Antibody substitutions against a YhzD-like protein

The target was a YhzD-like protein from Thermoactinomycetaceae.

Target sequence: MYHMTVFDDDGKKLYDSPIEATSDEEAKEKGTVWLKEHRRQDAPYRIFHRTGRLIAFHSHKGKHA

Starting antibody Fv, with heavy and light chains each numbered sequentially: VH: QVQLVQSGAEVKKPGSSVKVSCKASGGTFSDYAISWVRQAPGQGLEWMGWIDPEDGETNYAQKFQGRVIITADESSNTAYMELNSLKSEDTAVYYCAKMPAFTEEYFNEDLFGILDIWGQGTMVTVSS VL: DIVLTQTPLSLPVSLGDQASISCRSSQSLLDDFGLIFLHWYLQKPGQSPKLLIYKVSNRYSGVPDRFSGSGSGTDFTLKISRVEAEDLGVYFCSQYTLSGPVTFGAGTKLELK

Predicted complex (target, then binder):
């Protein structure tokens, strides 16, 4: 199980919900789909494994993984 | 409340292996990860790795990669740590500890990486 | 790996003293989202470690309010406002990177003068 948080430009949470996925790759793909559907491809976001392991992110400073 | 009870003390020869068990009671075993930490006599704490019983994901400290195997058996609510190719420097107390994980109903990033409930420790002595 | 350096390694006190323990990291622990996963544990003689403080300054359940944590970046402090006999033992700081290793400081022994 995974969790995604997406932020607006003011740091408010636009999305803060679980992602049902069985792999890191599936979780990242579903996160990308959400970002595209909501026109938030440039938004700061994080995707965590349920243990707190960060698998994907994009920060306001342009850092990503 | 979650409780962690570990297997008893062991005396091992160099080159052998040890497998320590950590039985959980209370709570739901798949709702958290189990971390393993050791402490050599008179020394500090050294993290070895963790397992998430929900999906079997493991994460090992680089120092132990290739020598440690951490497993979990959900049917018995038990985690195991096996350390291979033992050396005298592996003489230590080995602890298991609960690392909170989030669920669909509960997400709190403030708790990431904490070890909130610890087992009683298992002394492993490696001597020739 | 991130190295945590604790000072002092030994801290002799009298009961009722204020105590202050430092933990310094080899690099900033502040992540890109403003989070710092620095935690404090107490190991009393003959016991397993117990969590005291998580995420720099949050007291864990059942921890007395005489314990406080502070800090940012690379410098962190645990303070005990009035040391009691039950506070004696070894204090460890720890850190968690979101992708790997947990590391611990070497410990600070709080002991009677």

All structures, and all judgments of whether binding rose, fell or held, were computed rather than measured.

1. Putting proline in place of heavy Phe102, in CDR-H3, loosened the predicted grip on the target. The phenylalanine had lain against the target's Met1, Tyr2, His3, Phe48, His49 and Arg50, and had hydrogen bonded to Arg50, including backbone to backbone. Proline lacks both an aromatic ring and a backbone NH, either of which may have mattered, but the variant could not be placed reliably on the target.

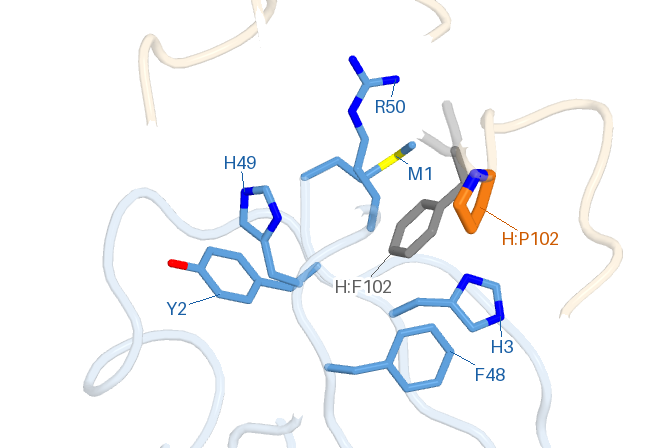
Proline in place of heavy Phe102 near target Met1 to His3 and Phe48 to Arg50, with the old side chain gray, the new one orange and the target blue. In every panel, a dashed line is a polar contact in that particular model; only those that persist from model to model count as bonds in the text.

2. With tyrosine in place of heavy Phe107, also in CDR-H3, the modelled interaction benefited. The ring kept its contact with the target's His3 but left Phe48, while heavy Met99 came to rest on target Thr51. The added hydroxyl had no evident hydrogen bond partner, so the gain may have come from a resettling of the loop. This design became the parent.

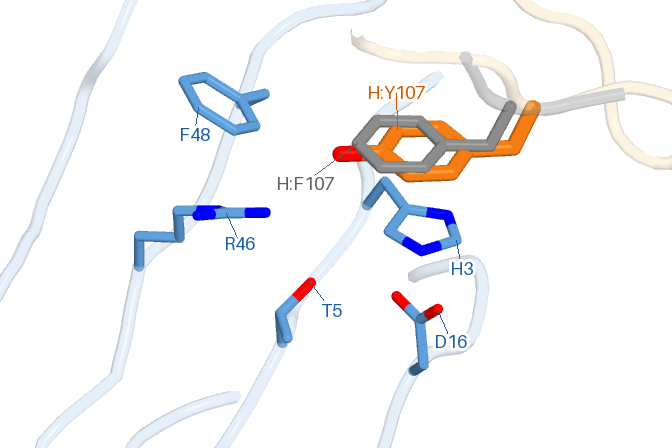
Tyrosine in place of heavy Phe107, with target His3, Arg46 and Phe48.

3. With arginine adopted in place of light Pro101, the target was predicted to be held far more tightly. Neither residue made lasting contact with it from this CDR-L3 position. Elsewhere, heavy Trp50 gained contact with target Thr51 and heavy Glu57 hydrogen bonded to target His49, while light Phe33 left target Ser59. The effect was presumably indirect, perhaps through loop shape, and the arginine was carried forward.

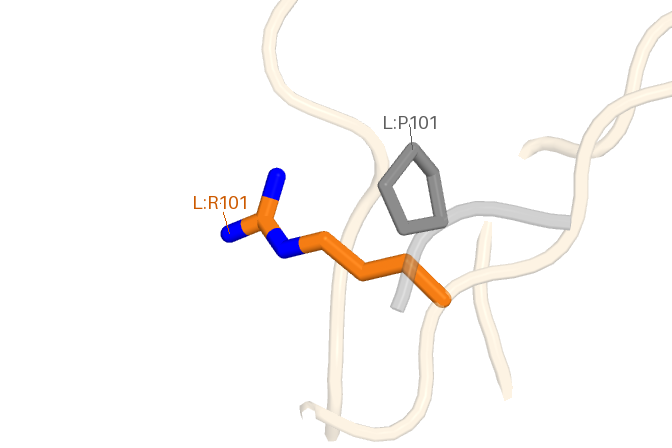
Arginine in place of light Pro101, with no target residue near enough to show.

4. Of the parent and a design with valine in place of heavy Phe112, neither was the better predicted binder. The smaller CDR-H3 side chain still touched the target's Gly52 but no longer reached Phe48. Heavy Phe102 shifted from the target's first residues toward Gly52, and heavy Tyr107 and Glu109 found polar partners in target Arg46 and Lys13, respectively. These gains may have offset the losses. The parent stayed.

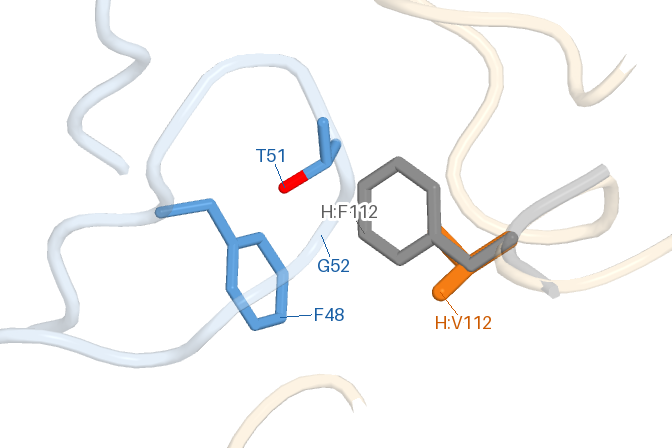
Valine in place of heavy Phe112, with target Phe48, Thr51 and Gly52.

5. Grafting on threonine in place of heavy Asp31 and serine in place of light Thr97 improved the predicted grip. Position 31, in CDR-H1, kept its backbone hydrogen bond to the target's Arg50, and position 97, in CDR-L3, remained out of steady contact. Light Asp32 gained a hydrogen bond to target Ser59, and light Leu35 and Tyr96 settled against target Phe48 and Thr51, respectively. Neither substitution could be credited alone, and both entered the parent.

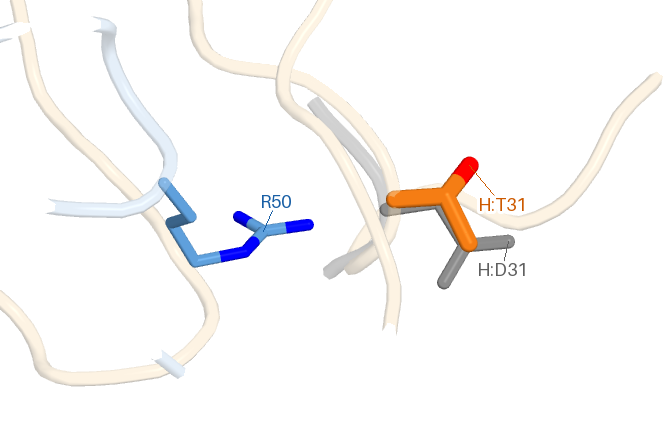
Threonine in place of heavy Asp31, with target Arg50.

6. With glutamine in place of heavy Ser30, the computed interaction was essentially unaffected. This CDR-H1 residue bonded to the target's Arg50 through its backbone both before and after, which probably explained why a longer side chain added nothing. Serine was retained.

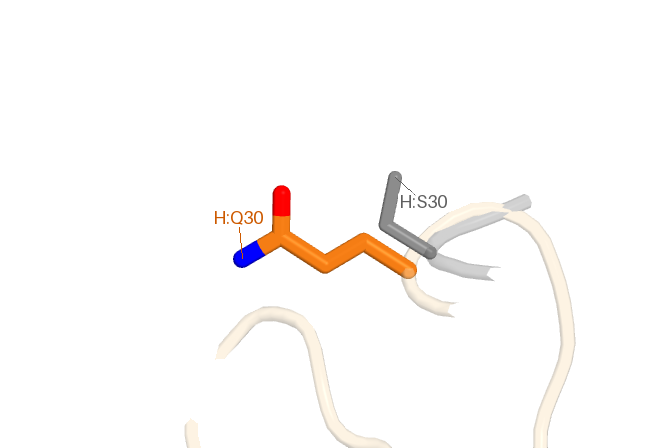
Glutamine in place of heavy Ser30, with no target residue in range.

7. With glutamate in place of heavy Met99, the target was expected to be held far more weakly. The CDR-H3 methionine had rested on target Thr51, whereas glutamate found no stable contact. Heavy Thr31 lost its bond to target Arg50, and heavy Asp52 and Ala101 stopped packing against it, despite a few new contacts elsewhere. Losing the nonpolar side chain seemed to unsettle the hold on this target loop, and the design was dropped.

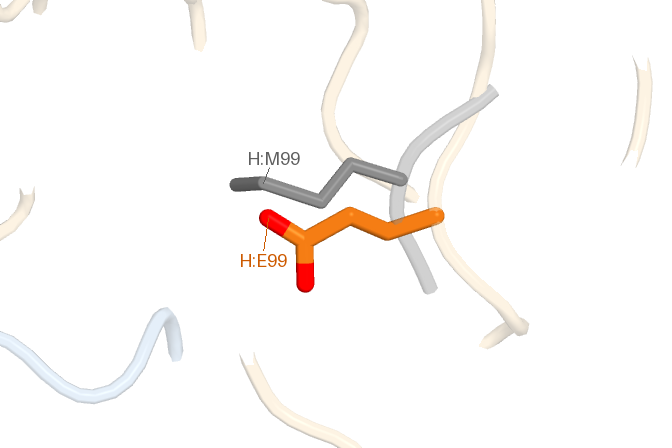
Glutamate in place of heavy Met99, with the parent overlaid on the new pose and no target residue in range.

8. Between the parent and a design with tryptophan in place of heavy Ala101 and tyrosine in place of light Leu35, the better predicted binder was the parent, by a wide margin. The CDR-H3 alanine had sat against the target's Arg50 and the CDR-L1 leucine against its Phe48. Both replacements were bulkier, so crowding was plausible, but the variant had no trustworthy pose and the two effects could not be separated.

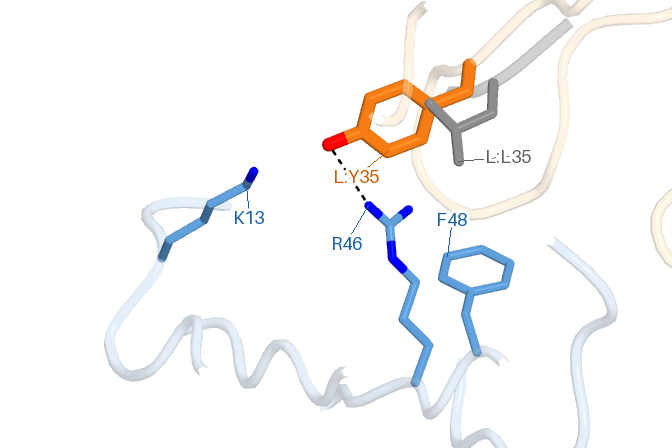
Tyrosine in place of light Leu35, with target Lys13, Arg46 and Phe48.

9. Introducing threonine in place of heavy Met99 and glutamine in place of heavy Glu109 loosened the modelled grip. Threonine did not keep the contact with target Thr51, and the neutral glutamine gave up a CDR-H3 salt bridge to target Arg46, merely grazing Lys13. Heavy Thr31 and Asp52 again lost contacts with target Arg50. That echo of design 7 suggested a role for methionine, though the missing charge could also have contributed. Neither substitution was kept.

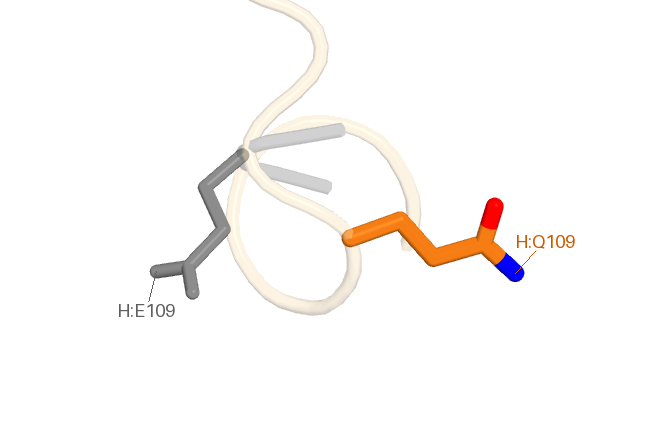
Glutamine in place of heavy Glu109, with the parent overlaid on the new pose and no target residue in range.

10. With tryptophan in place of heavy Phe102, the predicted interaction suffered badly. The hydrogen bonds and packing with the target's Arg50 survived, but the contacts with Met1, Tyr2, His3, Phe48 and His49 all disappeared. The larger ring apparently did not fit where phenylalanine had, and the backbone bonds were not enough. Phenylalanine stayed.

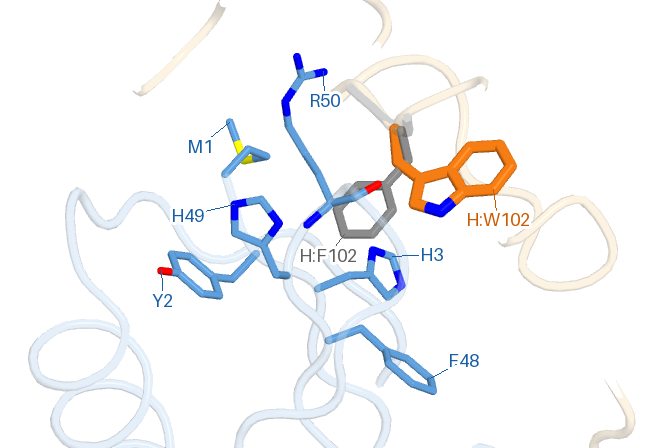
Tryptophan in place of heavy Phe102, with target Met1 to His3 and Phe48 to Arg50.

11. With lysine in place of heavy Tyr107 and isoleucine in place of heavy Phe112, the target was predicted to be held more weakly. Lysine still touched target His3 and added a hydrogen bond to the backbone of Asp16, while isoleucine kept target Gly52 but lost Phe48. Heavy Thr31 and Asp52 also lost contacts with target Arg50. Since valine had been tolerated at 112, the lysine was the likelier cause, though it was never tested alone. The pair was discarded.

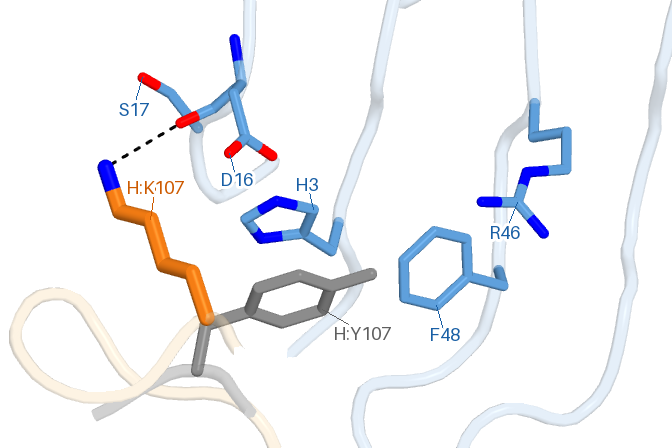
Lysine in place of heavy Tyr107, with target His3, Asp16, Arg46 and Phe48.

12. Of the parent and a design with alanine in place of heavy Ser30, neither came out ahead in predicted binding. The backbone hydrogen bond to the target's Arg50 faded to a glancing touch, suggesting that even this bond contributed little. The parent was unchanged.

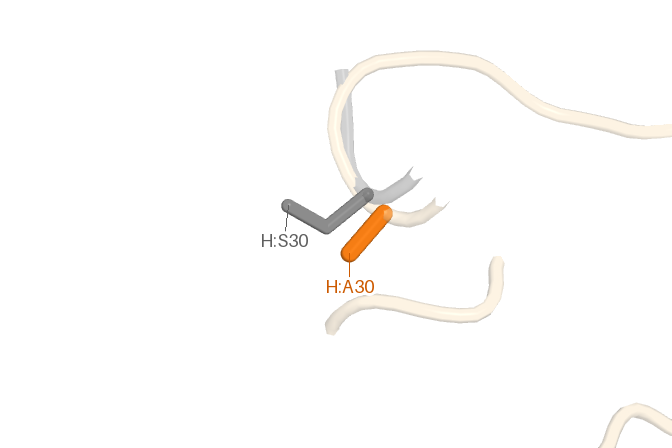
Alanine in place of heavy Ser30, with no target residue close enough to draw.

13. Grafting on leucine in place of heavy Tyr107 greatly loosened the predicted grip. Leucine still touched the target's His3, but light Leu35 left target Phe48, and heavy Glu57 traded its hydrogen bond to target His49 for simple packing. These shifts did not fully explain so large a drop, although a flat aromatic ring may have supported the loop better than a branched side chain. Tyrosine remained.

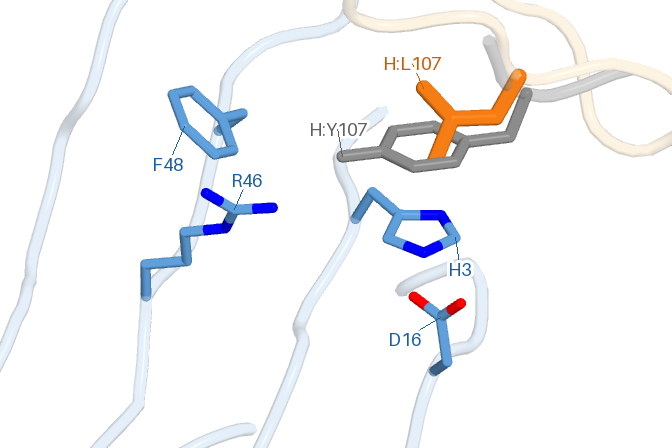
Leucine in place of heavy Tyr107, with target His3, Asp16, Arg46 and Phe48.

14. With glutamate in place of heavy Asp55 and aspartate in place of heavy Glu57, the modelled interaction was about the same. Both CDR-H2 positions lost their hydrogen bonds to the target's His49, and Glu55 only brushed target Thr22. The shorter Asp57 kept the salt bridge to target Arg53 and no longer sat near the like charge of target Asp24, while heavy Trp50 gained contact with Arg53. The changes may have balanced out, and neither was adopted.

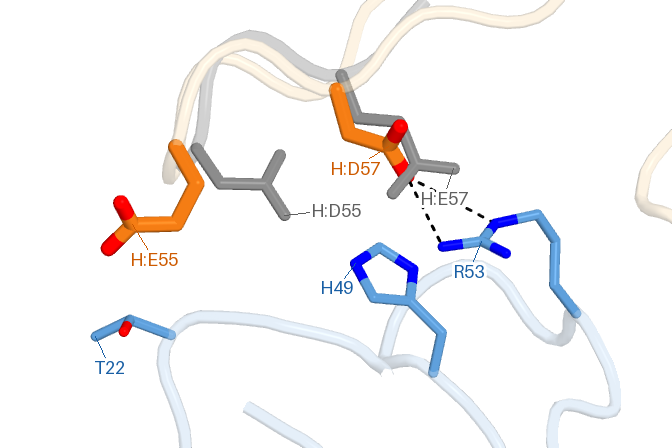
Glutamate in place of heavy Asp55 and aspartate in place of heavy Glu57, with target Thr22, His49 and Arg53.

15. With isoleucine in place of both heavy Phe102 and light Asp32, the target was expected to be held far more weakly. Ile102 kept the bonds to target Arg50 and much of the packing, but missed Tyr2 and His49. In CDR-L1, Ile32 touched target Phe57, giving up a salt bridge to Lys63 and a hydrogen bond to Ser59. Either the lost ring or the lost charge could have been responsible, and the parent stood.

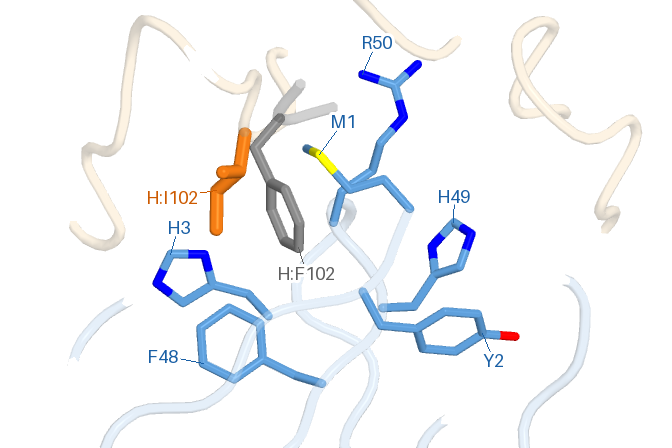
Isoleucine in place of heavy Phe102, with target Met1 to His3 and Phe48 to Arg50.

16. Between the parent and a design with glutamine in place of heavy Ser30 and leucine in place of light Phe33, the prediction favored neither. Glutamine again kept the backbone bond to target Arg50. The CDR-L1 phenylalanine had covered the target's Phe7, Tyr45, Arg46, Phe57 and Ser59, whereas leucine kept Arg46 and Phe57 and added Leu54. A smaller hydrophobic side chain seemed sufficient there, but the parent was retained.

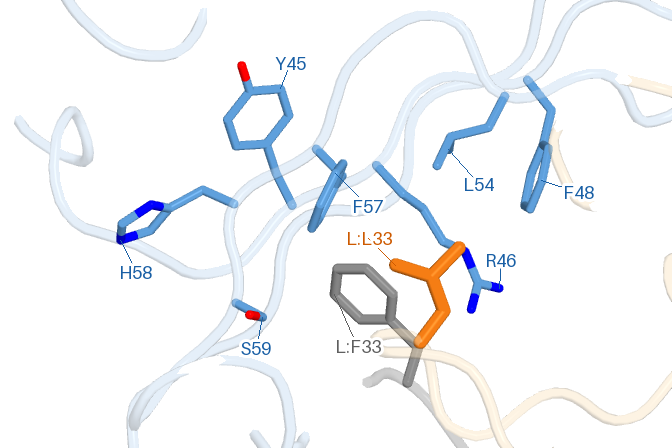
Leucine in place of light Phe33, with target Tyr45, Arg46, Leu54, Phe57 and Ser59.

17. Putting isoleucine in place of heavy Ser30 left the predicted grip much as it was. The backbone hydrogen bond to the target's Arg50 persisted, and the branched, nonpolar side chain added no contact, consistent with a position indifferent to its side chain. Serine stayed.

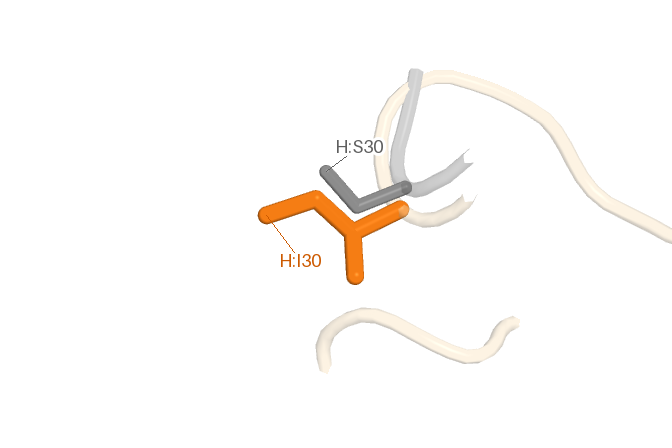
Isoleucine in place of heavy Ser30, with no target residue nearby to show.

18. With tryptophan in place of light Phe33, the computed interaction was largely unaffected. The larger ring kept the target's Phe7, Arg46 and Phe57, and exchanged Tyr45 and Ser59 for Leu54. This patch apparently accepted hydrophobic side chains of several sizes, and the substitution was not carried forward.

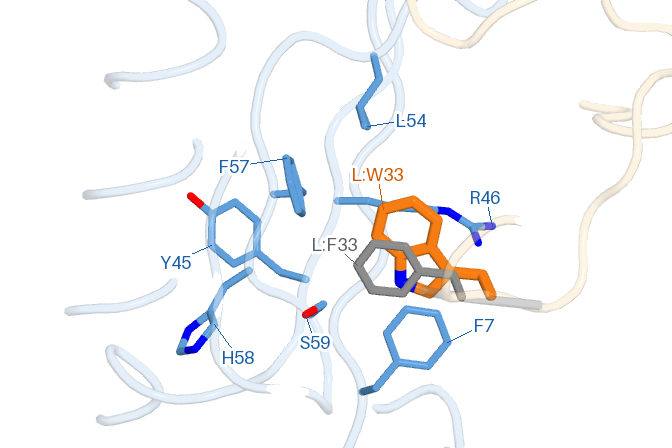
Tryptophan in place of light Phe33, with target Phe7, Tyr45, Arg46, Leu54, Phe57 and Ser59.

The best design overall was design 5, which carried heavy Thr31 and Tyr107 with light Ser97 and Arg101. It was predicted to bind far better than the starting antibody, through a confidently modelled interface.

Final sequence: VH: QVQLVQSGAEVKKPGSSVKVSCKASGGTFSTYAISWVRQAPGQGLEWMGWIDPEDGETNYAQKFQGRVIITADESSNTAYMELNSLKSEDTAVYYCAKMPAFTEEYYNEDLFGILDIWGQGTMVTVSS VL: DIVLTQTPLSLPVSLGDQASISCRSSQSLLDDFGLIFLHWYLQKPGQSPKLLIYKVSNRYSGVPDRFSGSGSGTDFTLKISRVEAEDLGVYFCSQYSLSGRVTFGAGTKLELK

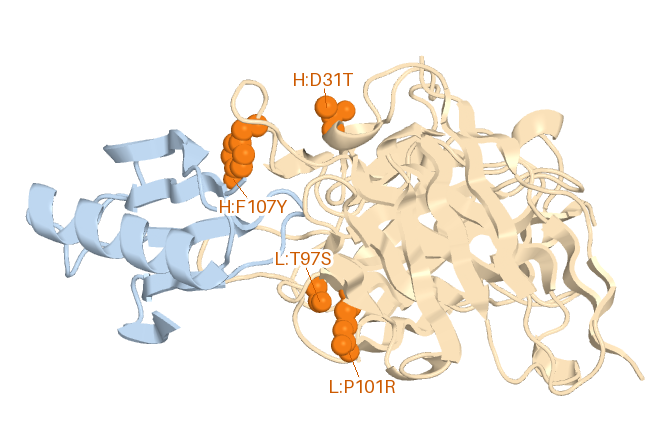
The whole final complex, with the target pale blue, the antibody pale orange and the side chains that differ from the start as orange spheres.

Taken together, the predictions favored a binder built around the target's Arg50 loop and the neighboring His3 and Phe48. Heavy 102 was best as phenylalanine, spanning that surface, with an aromatic residue at heavy 107, preferably tyrosine, and methionine at heavy 99 against target Thr51. Acidic side chains met the target's basic ones: heavy Asp52 and Glu54 at Arg50, heavy Glu57 at Arg53, heavy Glu109 at Arg46 and light Asp32 at Lys63, although none of these salt bridges was tested in isolation. Away from direct contact, arginine was strongly favored over proline at light 101, and heavy Thr31 with light Ser97 helped as a pair.

The models left room for variety at heavy 30, for hydrophobic residues of different sizes at light 33, and for valine at heavy 112. They argued against proline or tryptophan at heavy 102, leucine at heavy 107, glutamate at heavy 99, and enlarging heavy 101 and light 35 together.